# Fitting a nanobody to a HesB/YadR/YfhF-family protein

This site on a bacterial HesB/YadR/YfhF-family protein mixes hydrophobic side chains with charged ones and with exposed backbone. A binder must cover the nonpolar surface while giving any polar group it buries a substitute for water. The binder here is a nanobody (VHH), followed through a ranked series of variants. All structures and binding changes are computed predictions, not observations.

Target sequence: MIITDEAKKILEEAFVSNDCDCLKATLQKSCCGTSLVFYLGKLEDGDEPVSINGISVLMEDDVRKRAESVTITVENGELAIHDDASSGCC

Starting nanobody: EVQLLESGGGEVQPGGSLRLSCAASGFTDGYSYSSWYRQAPGKQREWVSYILQSGTTAYAESVKGRFTISRDNAKNTLYLQMSSLRAEDTAVYYCAKFGLPPELYVGGRSPAVWGQGTLVTVKP

Structure prediction before any mutation:
């Protein structure tokens, strides 16, 4: 998983604006399979986040494997999430 | 509800300058940064510049050194000072405010509020 320096800056601003301190990654089922989803959150006691370019990301081991090919970057002035292993559906 | 209104567009000769303004009305809580975009005829909308709440700025390579983004928090107004204008800068310029959605998907978009645009024409 990669978070670019520019994406880090935007994420840090969003953390301050939303009173959060981490990204949380989950797998969600959809009509065509599973999708990787990130959302803003707060770390709690007992959480074991990984640090990616200084950003805390909370995810289970199976989610971590799915996220290995993911890049969080900035494209055309917006946060963008790329995943070469993703298949579009619905 | 947030509304954005651009102004300051017009016709200018190459090498000229313009200052665009974007007045915000309503509550802007929940938006992390402000941006300028532009769309030339027959092209996709492209990013020009943003300013974070911290004051950190970024620019597209095509405008770096020629354009300056700034804001006046007392007036709830975003600015784009454009100088050394070229024919390729001709476009409708939009301001926008972006937040992060509670859920981010591969290929997903951030929630945004957009202005109606102001036309900048650089004529030889």
């Amino acid at each position: 998983m990669i978070i670019t320096d520019e994406a880090k800056k935007i994420l840090e601003e969003a953390f301050v604006s939303n009173d959060c301190d981490c990204l949380k990654a989950t797998l969600q089922k959809s009509c065509c399979g599973t999708s990787l989803v990130f959302y803003l959150g707060k770390l709690e006691d007992g959480d074991e986040p990984v640090s990616i370019n200084g950003i805390s990301v909370l995810m289970e081991d199976d989610v971590r494997k799915r996220a290995e090919s993911v890049t969080i970057t900035v494209e055309n002035g917006e946060l963008a999430i790329h995943d070469d292993a993703s298949s579009g559906c619905c | 509800e947030v509304q954005l209104l651009e102004s300051g567009g017009g016709e200018v000769q190459p090498g000229g300058s313009l200052r665009l303004s974007c007045a915000a009305s309503g509550f802007t809580d929940g938006y992390s940064y402000s941006s300028w975009y532009r769309q030339a005829p027959g092209k996709q909308r492209e990013w020009v510049s943003y300013i974070l709440q911290s004051g950190t700025t970024a620019y597209a390579e095509s405008v770096k050194g020629r354009f300056t983004i700034s804001r006046d928090n007392a007036k709830n107004t975003l600015y784009l000072q454009m100088s050394s204008l070229r024919a390729e800068d001709t476009a409708v310029y939009y301001c926008a405010k972006f937040g992060l959605p509670p859920e981010l998907y591969v290929g997903g978009r951030s929630p945004a509020v957009w202005g109606q645009g102001t036309l900048v024409t650089v004529k030889p």

Numbering runs sequentially along each chain, not by an antibody scheme. Residues belong to the binder unless marked as the target's.

At the start, CDR1 and CDR2 meet the helix bearing target E6, I10 and E13. Framework residues hold the loop at target N76 and G77, and CDR3 forms backbone hydrogen bonds with the strand residues F38 and I81 of the target. Each trial is compared with the baseline, the best design so far.

## CDR2 and the target helix

Trial 1 swaps L52V and F98N into the baseline and greatly impairs predicted binding. L52 ordinarily rests against target E13, and F98 against target E78. Smaller side chains may cover these glutamates poorly, but the variant has no reliable modelled pose, and the two effects cannot be separated.

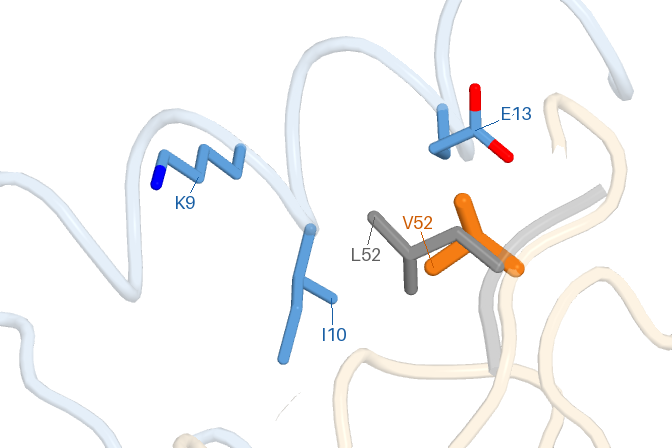
L52V overlaid on the baseline pose near target K9, I10 and E13, with the old side chain gray, the new one orange and target residues blue. Here and below, any dashes link polar atoms that lie close in one sampled model; the text follows the consensus of the predictions, so the two can differ.

In trial 2, the Y33L and L52D variant is a far weaker predicted binder. The baseline's Y33 touches target I10 and hydrogen-bonds to the backbone of target G77. The new contacts are uncertain, but leucine lacks the hydroxyl for that bond, and aspartate could repel target E13.

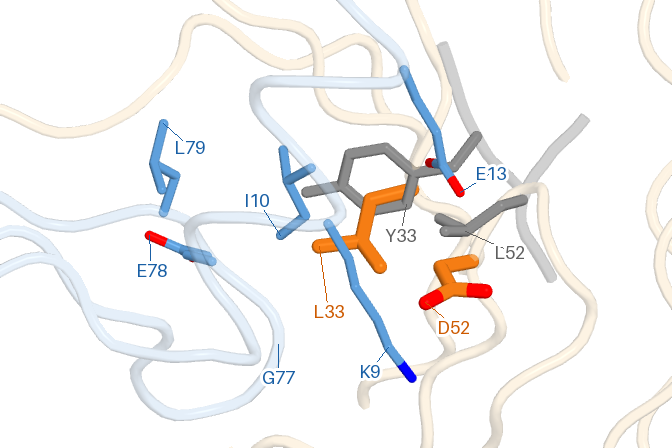
Y33L and L52D near target I10, E13 and G77.

In trial 3, L52S alone is very harmful to predicted binding. No dependable pose emerges, but this replacement isolates position 52. Valine, aspartate and serine all offer less hydrocarbon than leucine, suggesting that its nonpolar reach toward target E13 matters.

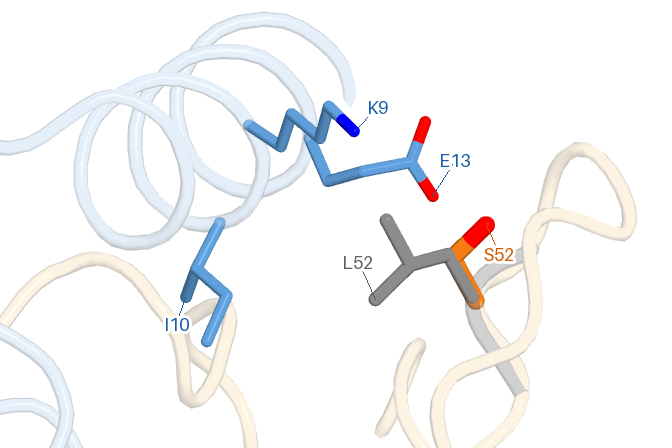
L52S overlaid on the baseline pose near target K9, I10 and E13.

## CDR3 and its neighboring loops

The prediction for P102V, trial 4, is that binding is essentially flat. Proline only grazes target F38, Y39 and L40. Valine, which has the backbone NH that proline lacks, makes a main-chain hydrogen bond with target L40, and L104 reaches target L79. These additions bring no evident benefit, so proline stays.

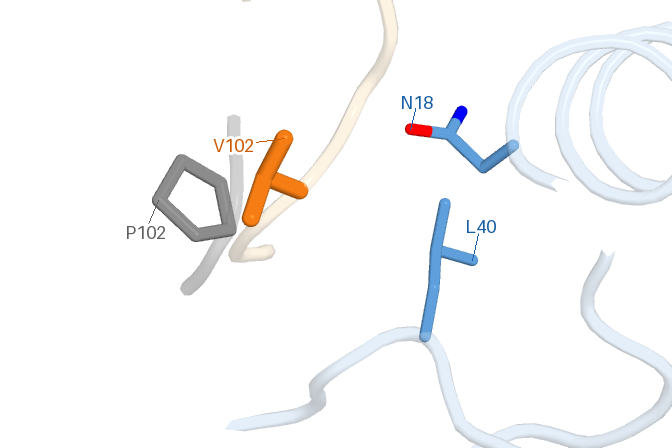
P102V beside target N18 and L40.

The S54D and Y105L variant of trial 5 is dropped, as it is predicted to bind worse. S54 hydrogen-bonds to target E13 through both backbone and side chain, while Y105 lies against target V37. The variant cannot be placed with confidence; charge repulsion from aspartate and loss of the aromatic ring are both plausible costs.

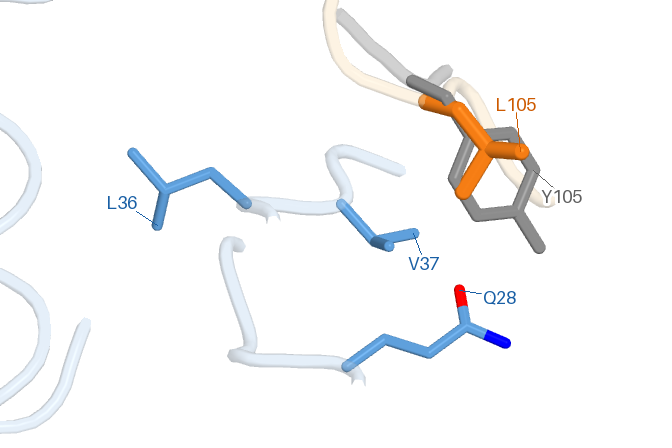
Y105L near target Q28, L36 and V37.

Swapped into the baseline in trial 6, G99T greatly boosts predicted binding and is carried forward. Neither glycine nor threonine holds a steady contact with the target. Instead, Y31 in CDR1 gains a hydrogen bond to target E13 and packing against target E13 and A14, while L100 leaves target A14. Threonine restricts the backbone more than glycine, so it may act indirectly by shaping the loops.

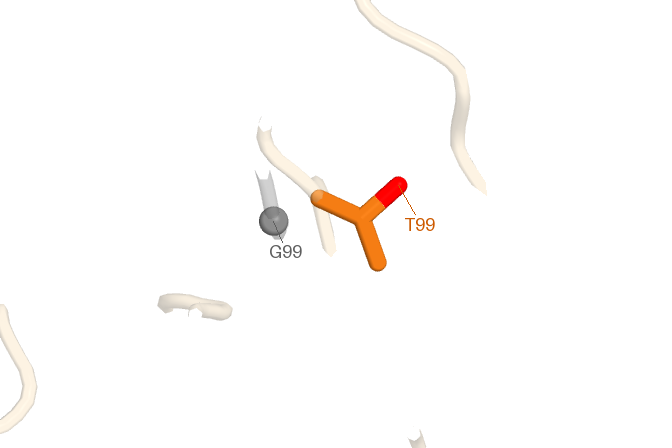
G99T, with no target residue close enough to draw.

## CDR1 and CDR2 along the helix

In trial 7, the Y31R and Y33F variant is a much weaker predicted binder than this new baseline. Y31 spans target E13, A14 and S17, whereas arginine keeps only the last of these. Phenylalanine at 33 loses the hydrogen bond to target G77 and the packing on target I10. Either replacement could account for the decline.

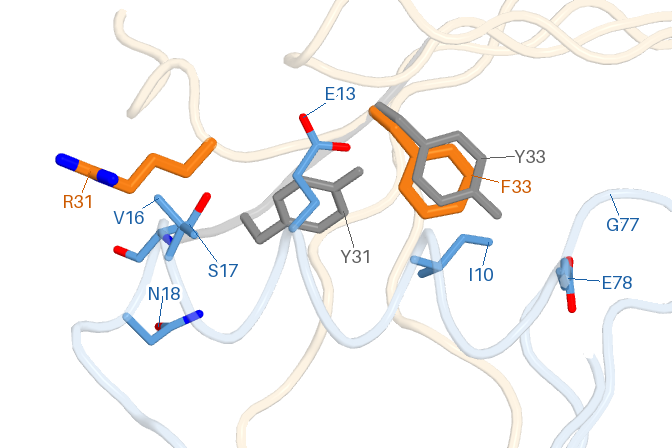
Y31R and Y33F near target I10, E13, S17 and G77.

For predicted binding, Y31L with E103V in trial 8 is very harmful. Leucine at 31 finds no lasting contact, and valine at 103 keeps target Y39 but releases target V37. S54 also loses its hydrogen bonds to target E13. New backbone bonds from CDR3 to target N18 and L40 apparently do not compensate.

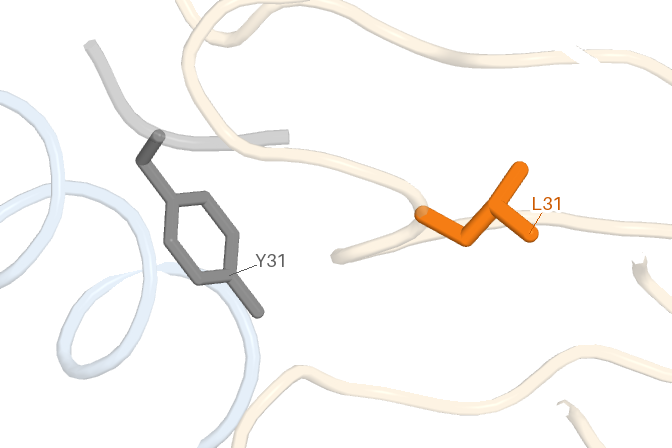
Y31L, with the earlier binder overlaid on the new pose and no target residue close enough to draw.

The call for A58Y, trial 9, is that predicted binding is sharply down. Alanine hardly reaches target E6; tyrosine packs against it and hydrogen-bonds to target K9. Meanwhile, Y31 loses its hold on target E13 and A14. A local gain seems to cost more valuable contacts farther along the helix.

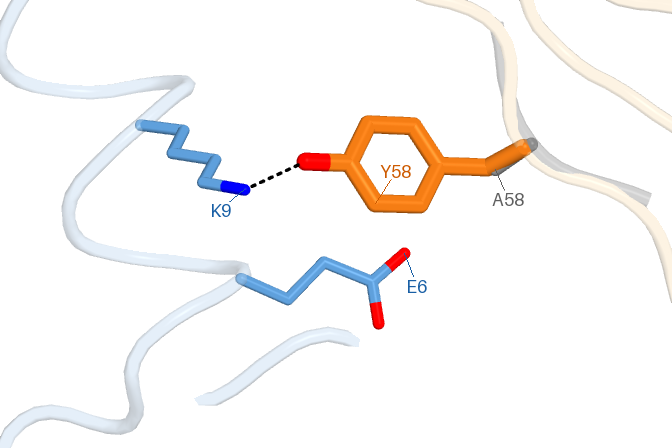
A58Y beside target E6 and K9.

The Q53R variant of trial 10 brings no clear predicted gain or loss and is not retained. The hydrogen bond to target E13 survives, as suits a bond made by the binder's backbone. Arginine adds a hydrogen bond to target S17, while E103 slips off target V37.

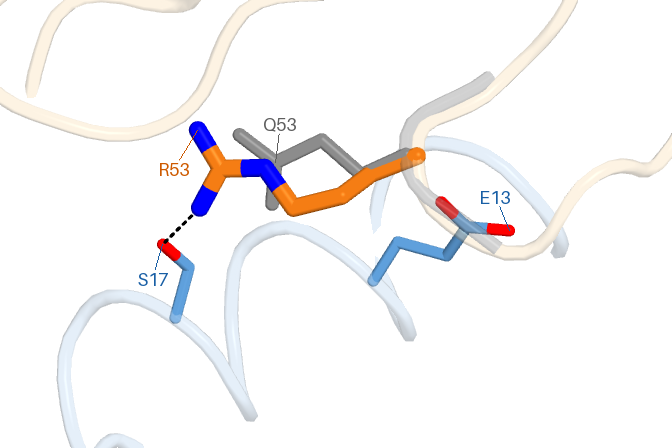
Q53R beside target E13 and S17.

Placed in the baseline in trial 11, Y33R severely impairs predicted binding. No trustworthy pose shows what becomes of the contacts with target I10 and G77. Together with the leucine and phenylalanine variants, this suggests that position 33 needs both a ring for packing and a well-placed hydroxyl.

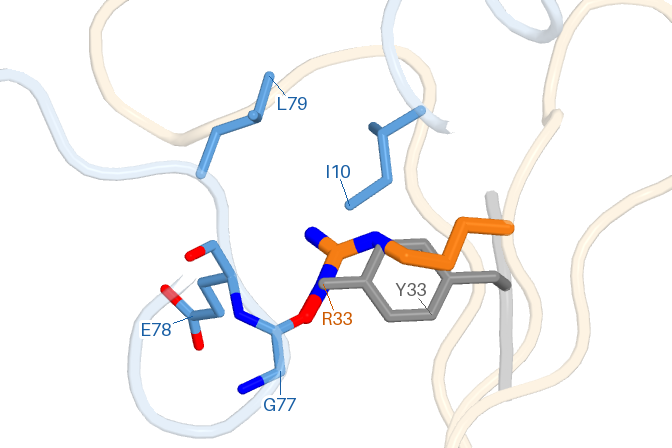
Y33R near target I10, G77, E78 and L79.

In trial 12, the Y50K variant is a far weaker predicted binder. Y50 both hydrogen-bonds to target E6 and lies against it. Lysine might seem a natural partner for glutamate, but its placement is unresolved, and opposite charge appears to be no substitute for tyrosine's shape.

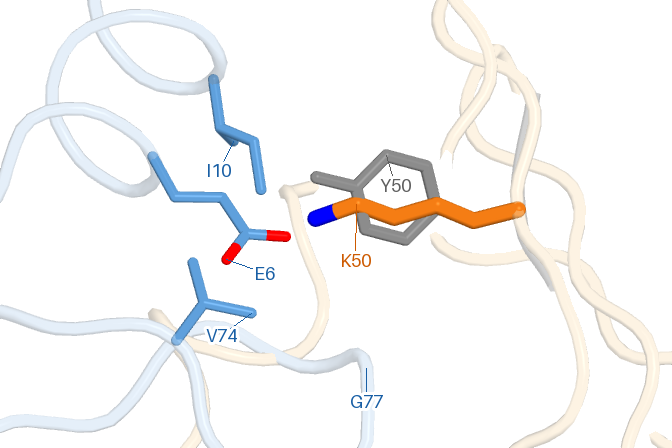
Y50K overlaid on the baseline pose near target E6, I10, V74 and G77.

In trial 13, Y31V is very damaging to predicted binding. The variant's pose is uncertain, but valine is probably too short to span target E13, A14 and S17, and its side chain cannot hydrogen-bond. Here position 31 matters without a second replacement to confuse the reading.

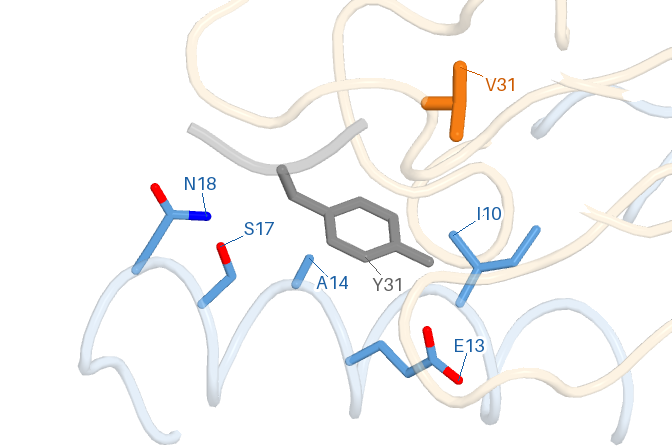
Y31V overlaid on the baseline pose near target E13, A14 and S17.

## The target strands and adjoining helix

The prediction for L104W, trial 14, is that binding is down. Tryptophan preserves leucine's backbone bond and packing with target F38 and adds target L11, L79 and I81. The contacts do not explain the decline, a reminder that touching more surface need not mean fitting better.

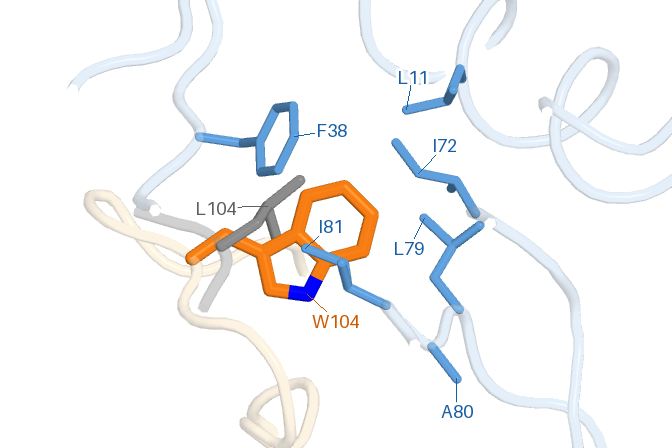
L104W among target L11, F38, L79 and I81.

The S110L variant of trial 15 is a keeper, predicted to bind better. Leucine retains serine's backbone hydrogen bond to target E78 and adds packing against target E78 and L79, a plausible source of the gain. Elsewhere, Y33 bonds to the backbone of target L79, Y50 meets target G77, and L100 trades target L40 for target I10. W47 loses its backbone bond to target N76.

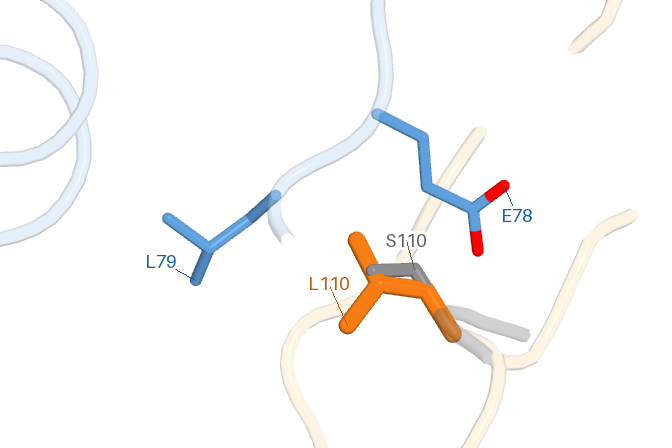
S110L beside target E78 and L79.

Swapped into that baseline in trial 16, A58Y and P102L together boost predicted binding, and both are kept. Each position previously made only glancing contact. Y58 now rests on target E6, while L102 packs against target N18 and L40 and forms a backbone bond with the latter. Y50 also gains target I10 and V74. Unlike in trial 9, Y31 keeps its contacts, but both the baseline and the accompanying replacement differ, so neither change can take sole credit.

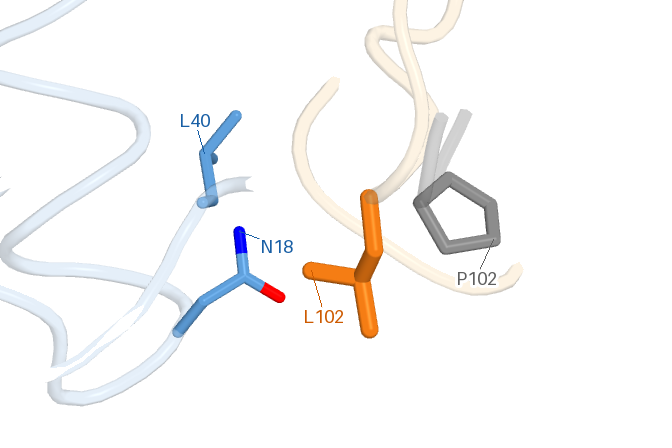
P102L beside target N18 and L40.

For predicted binding, P101F in trial 17 is very harmful. Proline only brushes target L40, and phenylalanine finds no stable partner. Its neighbors suffer: L100 loses target I10 and L79, and L102 loses target N18. Proline's rigid ring probably helps position both leucines.

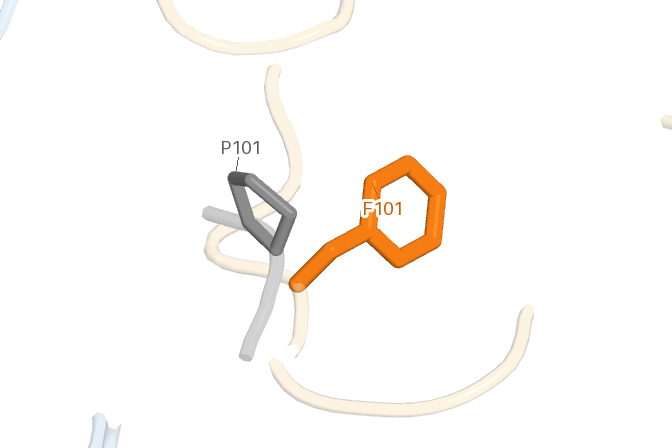
P101F, with no target residue close enough to draw.

In trial 18, the Y31K variant is a much weaker predicted binder. Lysine merely skims target S17 and N18, giving up tyrosine's packing and its hydrogen bond to target E13. Y33, L52 and L100 lose contacts too. Like arginine earlier, it fails to engage the glutamate despite its positive charge.

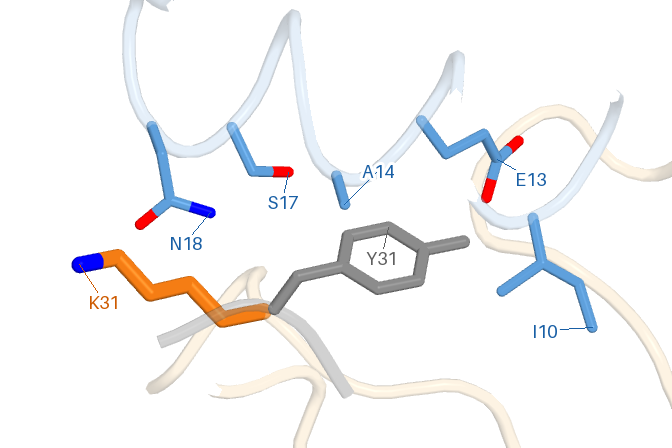
Y31K near target E13, A14, S17 and N18.

The call for L100V, trial 19, is that predicted binding is about level, so leucine stays. Valine keeps target L79 and exchanges target I10 for target A14. This hydrophobic patch seems to accept either side chain.

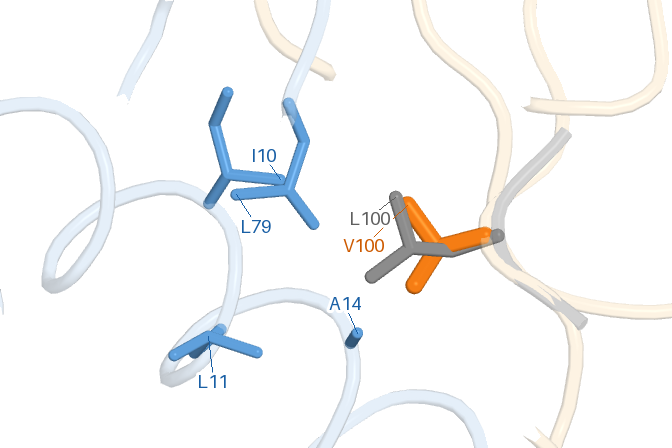
L100V among target I10, L11, A14 and L79.

## The whole interface

The best design is that of trial 16, which carries A58Y, G99T, P102L and S110L. It is predicted to bind far better than the start, and its interface is modelled with confidence.

Final nanobody: EVQLLESGGGEVQPGGSLRLSCAASGFTDGYSYSSWYRQAPGKQREWVSYILQSGTTYYAESVKGRFTISRDNAKNTLYLQMSSLRAEDTAVYYCAKFTLPLELYVGGRLPAVWGQGTLVTVKP

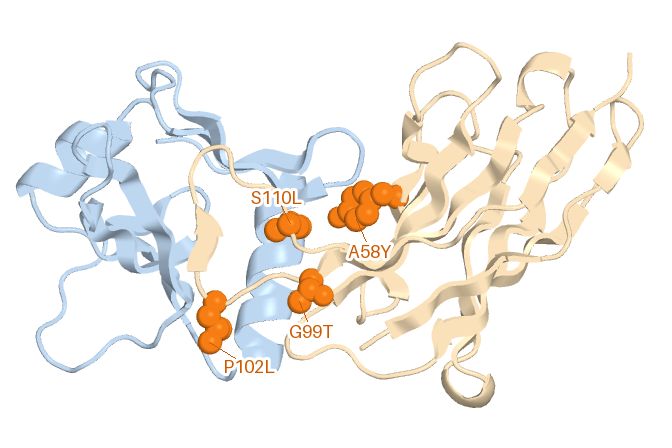
The final complex, with the target pale blue, the binder pale orange and side chains that differ from the start as orange spheres.

Along the target helix and the nearby loop, the predictions favor tyrosines that both pack and hydrogen-bond: Y31 at target E13, Y33 between target I10 and G77, and Y50 at target E6. They also favor leucine at 52 and, less certainly, a small neutral hydrogen-bond donor at 54. Tyrosine at 58 depends on context and is favored only in the design that also has L102 and L110.

In CDR3, the predictions favor T99 and P101, probably for loop shape, and aliphatic side chains for packing: leucine or valine at 100, and leucine at 104 and 110. The modelled backbone bonds to target F38, L40, E78 and I81 are worth preserving. The changes to avoid are trading the key tyrosines for basic or aliphatic residues, shrinking L52, placing acids beside target E13, and putting bulky aromatics at 101 or 104.